Q: The target is alkylhydroperoxidase, and a 94-residue minibinder covers a mostly helical surface on it, where hydrophobic, polar and charged side chains mix beside a proline-rich loop.

Target: MKPRMIPSAELMPEVVQHIQGLYAAAFKGGVPPSTIALMHLRISQINGCSFCVASGSREALDRKETPERVYSVAAWREAPYYTNAERAALALAEAVTRIADRPDPVSDEVWNEARKYYDEKGMSALLIAIAITNVFNRFNVPLKTVAGTMPAPEQ

Starting binder: SETVMEAIERVADEAREAAREEAEGGVSDEERRAAVDRIGRELMEAAVRFGVDIMSINRMFLGRVPEVPDMAVDVANAAYPHYLEWRRRVRRRQ

Predicted structure:
């Protein structure tokens, strides 16, 4: 397998600067890194981005997430590994990712459940993090970016 | 033997120190740029050393230093040109 072209971030490196600023804003808004990692995985599964699922899974394990929390996230509703705040964020992430699939895609139930755990700034940070993962998925899926491709470390 | 999270935390500590020195005053623009470039190179080197995607490394790093977002963004942005230089060298050897 090979990608359609070199990554857009290599051709247009200024894009990276703007993405880094958005992540900094999300973290400053108080969303835990573990919550961003779980949302990143779930969104990437929904959008079918194998590169993002592989790199996001590696990242979560490097953050010392248990393997169960990583490989169960697709079934988070049925799995016992997530806090109520994490469940609320995952529900929001799914709904926002599927925004085009139905009218009124983010129900009051989903929104109000997240509002139990996040103030307005925190909700804004969640939306920023969700949007950024969708940006990465929309870069990598069309380019056919190959999962797990990193150059070997120099010896 | 250092883990990837230990390397990221060390880089995060350097970013916090650089931000503290800047806030105390007496850091020239040239000194700040040099510190940002040095710390950014260290961040890139962690990505290469551990075989971790550069955007994943940057995301892990930014999450460790939410209290100094301007310095953290500048460091993460400086890491990317160093990564691109490294990628060009590796591609030539392949």
């Amino acid at each position: 397998m090979k990608p359609r072209m070199i990554p857009s971030a290599e051709l247009m490196p200024e894009v990276v600067q703007h993405i880094q600023g958005l992540y900094a804003a999300a973290f400053k808004g108080g969303v835990p890194p573990s919550t961003i990692a779980l949302m990143h995985l779930r969104i990437s599964q929904i959008n079918g981005c194998s590169f993002c699922v592989a790199s996001g899974s590696r990242e979560a394990l490097d953050r010392k997430e248990t393997p169960e929390r990583v490989y169960s996230v697709a079934a988070w509703r049925e799995a016992p590994y997530y806090t109520n705040a994490e469940r609320a964020a995952l529900a929001l992430a799914e709904a926002v990712t599927r925004i085009a699939d139905r009218p009124d895609p983010v129900s009051d139930e989903v929104w109000n459940e997240a509002r139990k755990y996040y103030d307005e700034k925190g909700m804004s940070a969640l939306l920023i993090a969700i949007a950024i993962t969708n940006v990465f998925n929309r870069f990598n899926v069309p380019l056919k970016t190959v999962a797990g491709t990193m150059p070997a470390p120099e010896q | 033997s250092e883990t990837v999270m230990e390397a990221i935390e060390r880089v995060a500590d350097e970013a916090r120190e650089a931000a503290r020195e800047e806030a105390e005053g007496g850091v020239s623009d040239e000194e700040r740029r040099a510190a940002v470039d040095r710390i950014g190179r260290e961040l890139m080197e962690a990505a290469v050393r551990f075989g971790v995607d550069i955007m994943s490394i940057n995301r892990m790093f930014l999450g460790r230093v939410p209290e100094v977002p301007d310095m953290a963004v500048d460091v993460a942005n400086a890491a990317y040109p160093h990564y691109l230089e490294w990628r060009r060298r590796v591609r030539r050897r392949q």

How are the designs compared?

A: Each is compared with the parent sequence, the best one so far. The structures and every shift in binding come from computation, not measurement.

Q: What happens with Tyr83 to Glu, in the binder's helix 4?

A: The design scores below the parent sequence. Tyr83 grazes target Met150, while Glu only brushes Pro151, so even the ring's light contact may be useful.

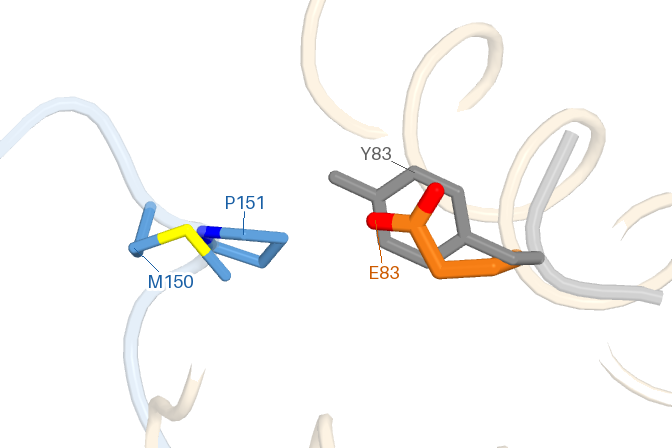
Tyr83 to Glu near target Met150 and Pro151, with the old side chain gray, the new one orange and target residues blue. Here and below, any dashes link polar atoms that lie close in one sampled model; the text follows the consensus of the predictions, so the two can differ.

Q: And Met60 to Phe in helix 3, with Tyr80 to Phe in helix 4?

A: The pair is computed to be strongly unfavorable. Phe60 still rests on target Glu59 and Arg63, and Phe80 on Ala9, Pro13 and Val16, but Tyr80's hydrogen bond to the Ala9 backbone disappears. The missing hydroxyl is a plausible cause, though Phe60 may contribute.

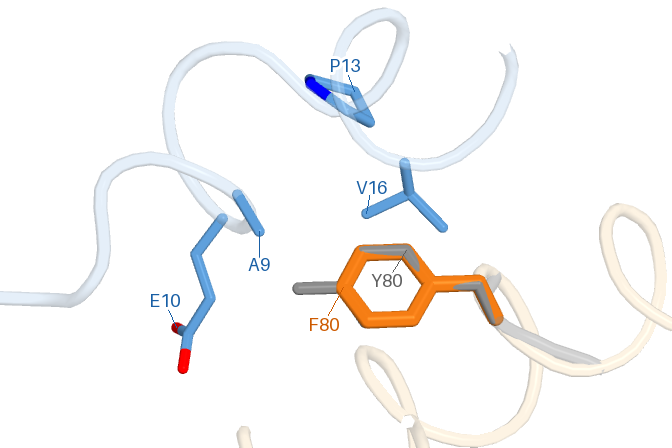
Tyr80 to Phe beside target Ala9, Glu10, Pro13 and Val16.

Q: What about Arg49 to Phe, Asn58 to Ser and Trp86 to Met, in helices 2, 3 and 4?

A: Together they score about level with the parent sequence, which stays. Ser58 hydrogen-bonds to target Gln20, where Asn packed, Met86 loses tryptophan's contact with Pro151, and position 49 stops grazing Pro153. Gains and losses may cancel.

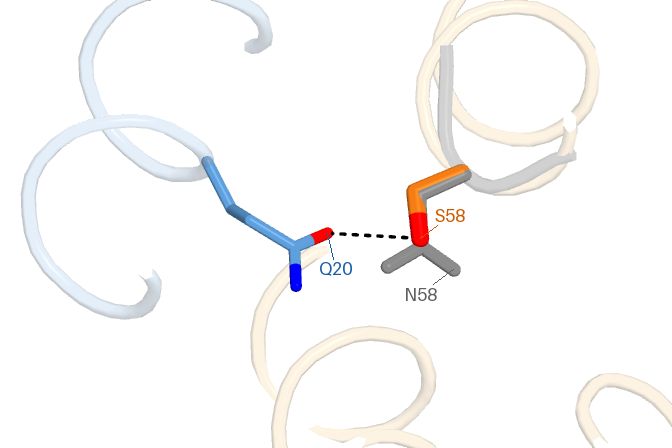
Asn58 to Ser beside target Gln20.

Q: How does Arg93 to Glu fare, at the end of helix 4?

A: It is computed to be roughly neutral and is not kept. Neither side chain holds a contact with the target, which may explain why reversing the charge matters little.

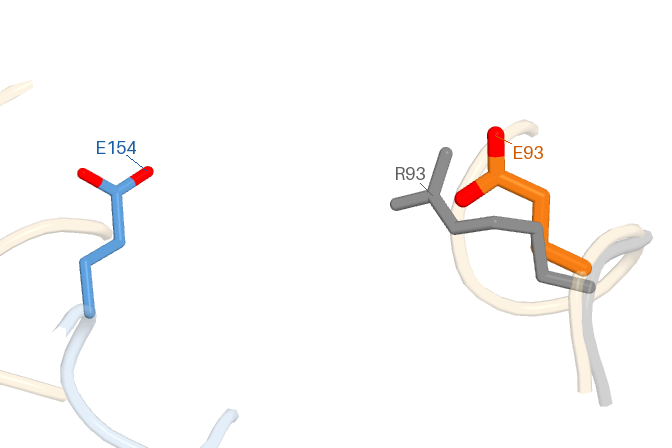
Arg93 to Glu, shown with target Glu154.

Q: And Met5 to Arg in helix 1, with Arg87 to Ser and Arg93 to Gln in helix 4?

A: This design scores below the parent sequence. Position 5 shifts from target Arg63 to Lys64, possibly bringing like charges together. Position 87 still skims target Pro151 and 93 stays clear, but no single change can be blamed.

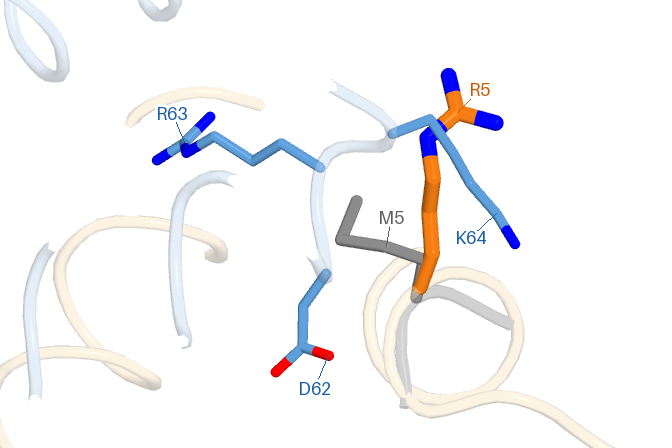
Met5 to Arg near target Asp62, Arg63 and Lys64.

Q: What do Tyr80 to Pro and Arg91 to His do in helix 4?

A: They score far below the parent sequence, and the binder cannot be placed reliably. They remove the side chains that hydrogen-bond to target Ala9 and form a salt bridge with Glu10. Proline may also distort the helix.

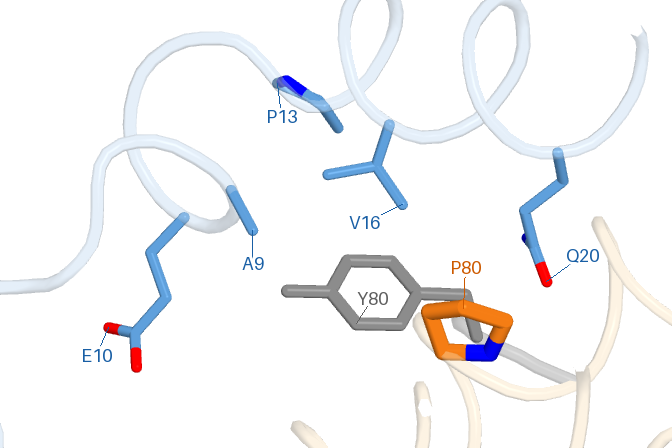
Tyr80 to Pro with target Ala9, Pro13 and Val16.

Q: What of Arg59 to Tyr, in helix 3?

A: That is computed to be highly unfavorable, leaving the binding arrangement uncertain. Binder Arg59 lies against target Tyr23, hydrogen-bonds to it and forms a salt bridge with target Glu59. A neutral ring cannot supply that charge.

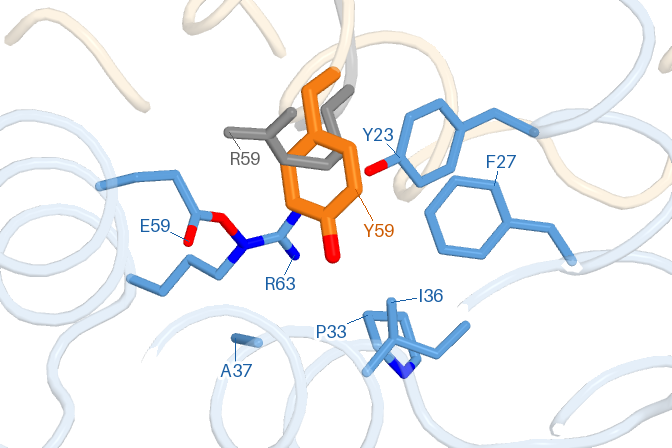
Arg59 to Tyr among target Tyr23, Phe27, Glu59 and Arg63.

Q: And next door, Met60 to Lys?

A: The design scores far below the parent sequence. Lys gains a salt bridge with target Asp62 and keeps touching Glu59, but leaves Arg63, while binder Ser56 loses its packing against Glu59. The new ion pair apparently cannot make up for methionine's fit.

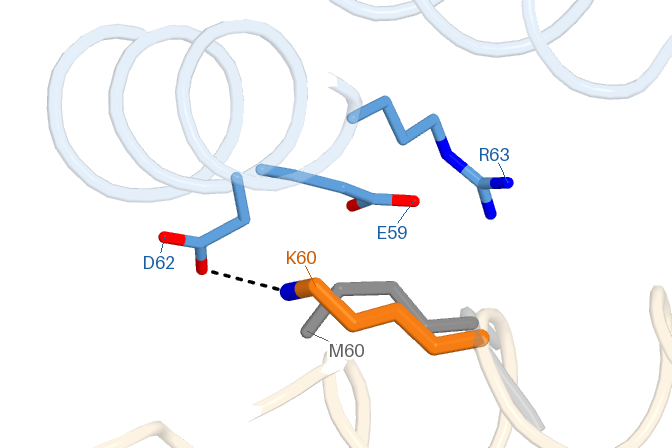
Met60 to Lys beside target Glu59, Asp62 and Arg63.

Q: How about Asp53 to Glu in a loop, Ser56 to Arg in helix 3, and Arg93 to Lys?

A: The combination is computed to be very unfavorable, with no dependable model of the complex. In the parent sequence, Asp53 meets target Phe51 and Ser56 meets Glu59. Longer side chains may crowd these sites, though their effects cannot be separated.

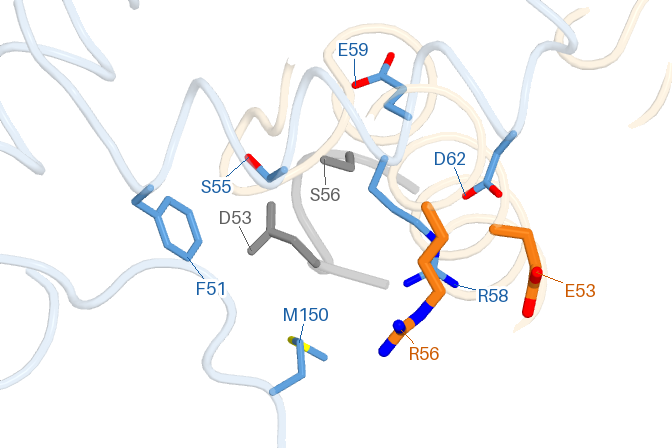
Asp53 to Glu and Ser56 to Arg, laid onto the parent sequence's pose, near target Phe51, Ser55, Arg58 and Glu59.

Q: What does Arg59 to Val give?

A: It scores far below the parent sequence. Val touches target Tyr23 and Phe27 but makes neither the hydrogen bond nor the salt bridge, and binder Asp53 comes off target Phe51. Taken with the tyrosine result, this suggests that hydrophobic surface cannot replace arginine's polar reach.

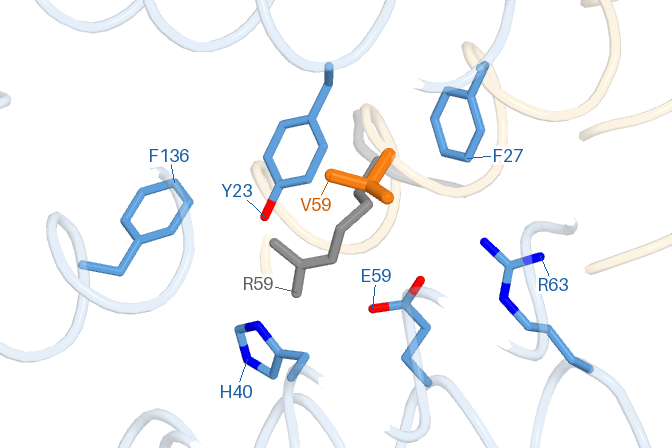
Arg59 to Val among target Tyr23, Phe27, His40 and Glu59.

Q: And Met55 to Ile in helix 3, with Asn77 to Leu in helix 4?

A: These are computed to be strongly unfavorable. Ile55 keeps target Phe136 but loses Val16, while position 77 still meets Gln17. Binder Ser56 and Met60 also lose packing against target Glu59 and Arg63, respectively. Branched isoleucine may shift helix 3, but Leu77 could share the blame.

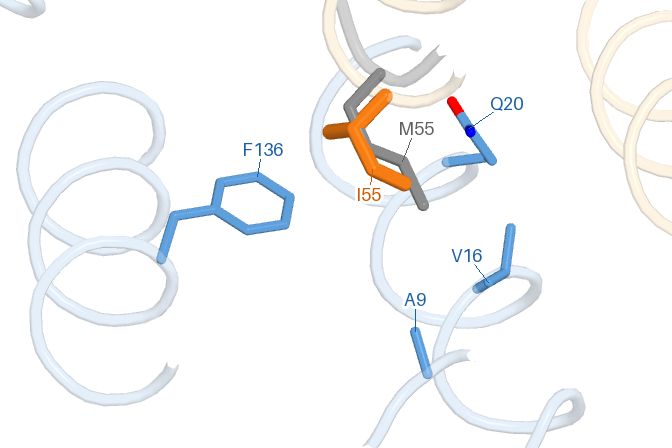
Met55 to Ile near target Ala9, Val16, Gln20 and Phe136.

Q: What about Met44 to Phe, in helix 2?

A: This design scores above the parent sequence and replaces it. Neither residue steadily touches the target, so direct contacts do not explain the gain. Binder Leu84, Trp86 and Arg87 gain packing against target Pro13, Met150 and Glu10, respectively, so the ring may help seat helix 4 from within.

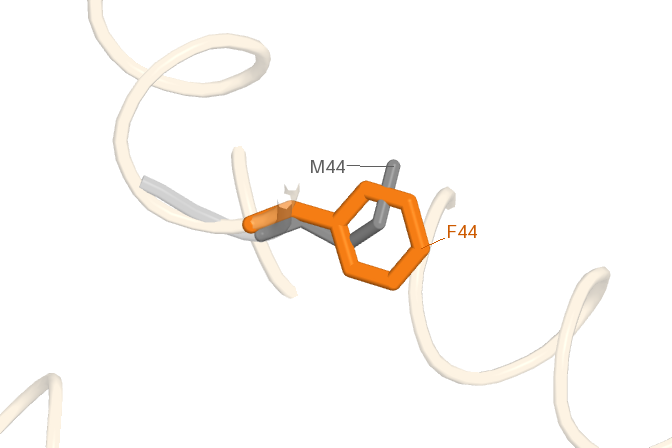
Met44 to Phe, with no target residue near enough to draw.

Q: How does Tyr83 to Leu compare?

A: It scores below the new parent sequence. Tyr83 now rests against target Met150, and Leu loses that contact. Despite gains elsewhere, binder Met55, Trp86 and Arg87 each lose some packing. Leucine may be too short here.

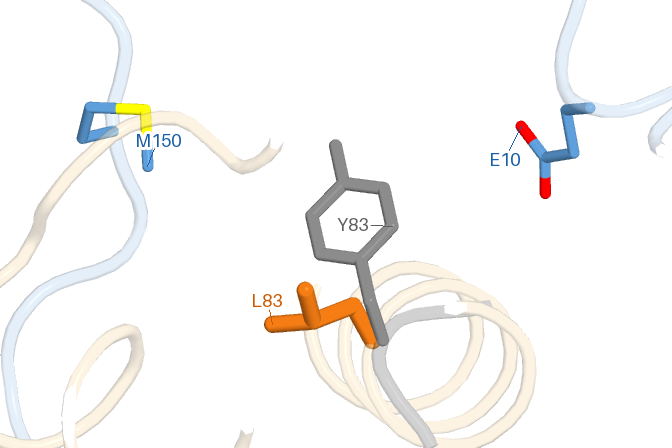
Tyr83 to Leu near target Glu10 and Met150.

Q: And Pro66 to Gly, in the loop after helix 3?

A: The change is computed to be unfavorable. Proline leans on target Phe27, whereas glycine has no side chain to offer and may also loosen the loop.

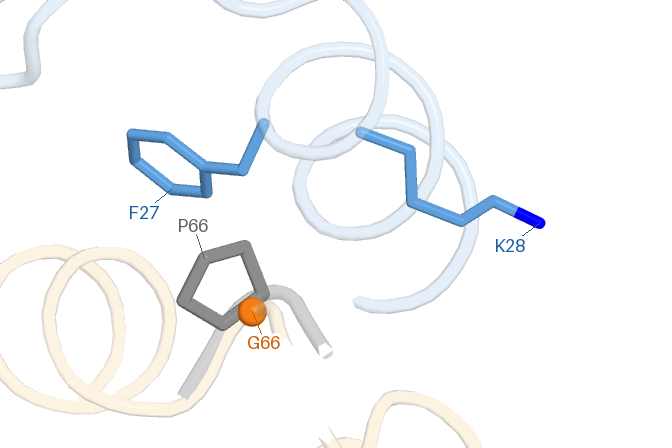
Pro66 to Gly beside target Phe27 and Lys28.

Q: What comes of Tyr83 to Arg with Arg87 to Met?

A: The pair scores below the parent sequence. The salt bridge to target Glu10 moves from position 87 to 83, Met87 touches Glu10 and Pro151, and binder Trp86 shifts its contacts along the target loop. Losing tyrosine's contact with Met150 would fit all the replacements at 83, though Met87 may matter too.

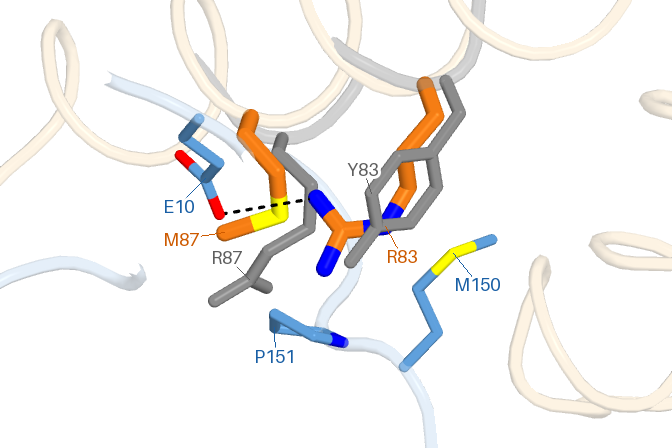
Tyr83 to Arg and Arg87 to Met near target Glu10, Met150 and Pro151.

Q: And Met55 to Phe with Leu62 to His, both in helix 3?

A: They are computed to be favorable, and both are carried forward. Phe55 retains the hydrophobic contacts with target Val16 and Phe136. His62 keeps leucine's partners, Gln20 and Phe27, adds Tyr23 and Ala24, and hydrogen-bonds to Gln20, so a polar ring seems to suit this mixed patch. Binder Arg59 gains packing against target His40 and Glu59, while binder Pro66 trades Phe27 for Lys28 and Asn58 leaves Gln20. Neither change can be credited alone.

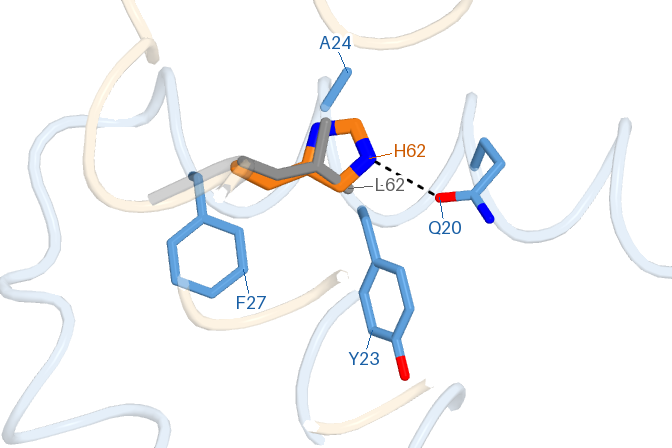
Leu62 to His beside target Gln20, Tyr23, Ala24 and Phe27.

Q: What about Thr3 to Asp near the N-terminus, Ala35 to Arg in helix 2, and Asn58 to Phe?

A: The design scores above the parent sequence, so all three are kept. Asp3 turns a glancing contact with target Lys64 into a salt bridge. Phe58 spans target Gln20 and Tyr23, where Asn met only Tyr23. Position 35 stays off the interface, and a backbone hydrogen bond from binder Gly51 to target Arg58 is lost. Charge pairing and broader packing may both help.

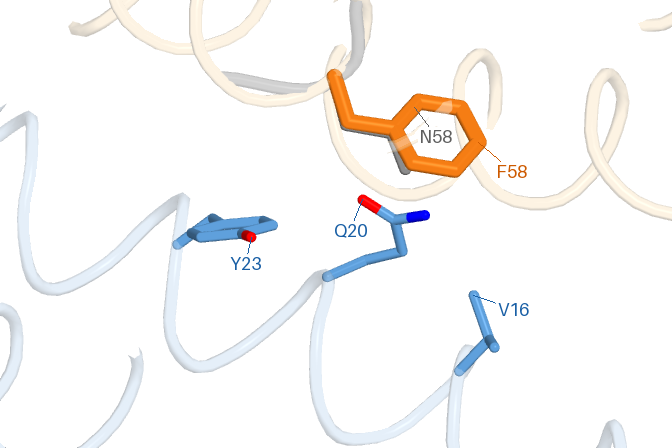
Asn58 to Phe near target Val16, Gln20 and Tyr23.

Q: And Ala47 to Ser, in helix 2?

A: It scores about the same as the parent sequence and is not adopted. Both small residues only skim target Met150, and the hydroxyl finds no new target partner.

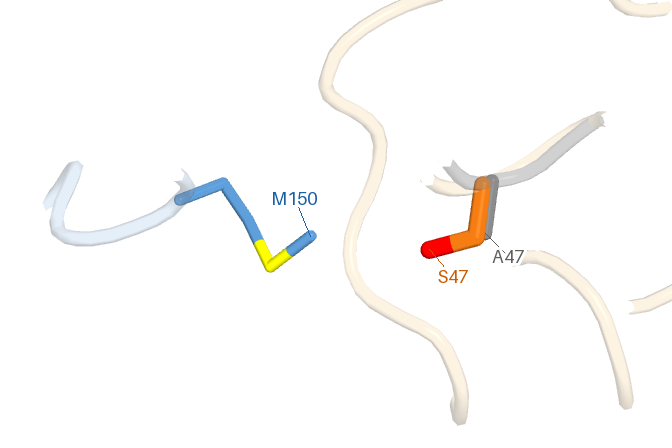
Ala47 to Ser near target Met150.

Q: Which design is best overall?

A: The one combining Thr3 to Asp, Ala35 to Arg, Met44 to Phe, Met55 to Phe, Asn58 to Phe and Leu62 to His. It scores far above the start, with a confidently predicted interface.

Its sequence: SEDVMEAIERVADEAREAAREEAEGGVSDEERRARVDRIGRELFEAAVRFGVDIFSIFRMFHGRVPEVPDMAVDVANAAYPHYLEWRRRVRRRQ

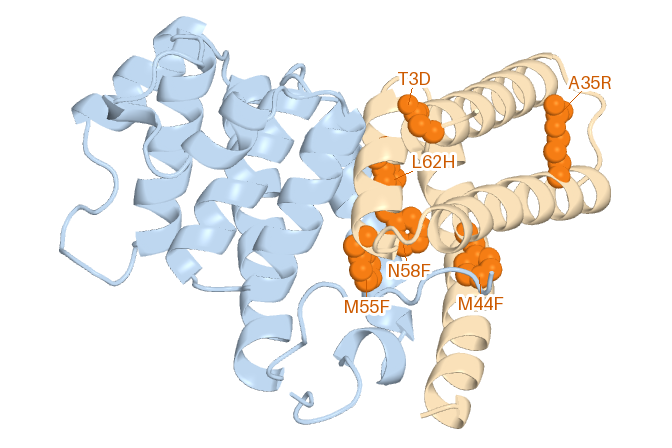
The final complex, with the target pale blue, the binder pale orange and side chains that differ from the start as orange spheres.

Q: What does this target want from a binder?

A: In helix 3, the predictions favor Arg59 reaching target Tyr23, His40 and Glu59, beside an uncharged, flexible Met60. They also favor rings, though these come from combined changes: Phe55 against target Val16 and Phe136, and Phe58 and polar His62 over Gln20 and Tyr23.

In helix 4, they favor Tyr80 bonded to the target's Ala9 backbone, Tyr83 against Met150, and arginines at 87 and 91 facing Glu10, although only position 83 is changed alone. Pro66 in the loop and Phe44 away from the interface appear to give support, and an acidic residue 3 may help beside target Lys64.

They disfavor Tyr or Val at 59, Lys at 60, Gly at 66, and Glu or Leu at 83. Less certainly, they also weigh against Ile at 55, longer side chains at 53 and 56, and Phe or Pro at 80.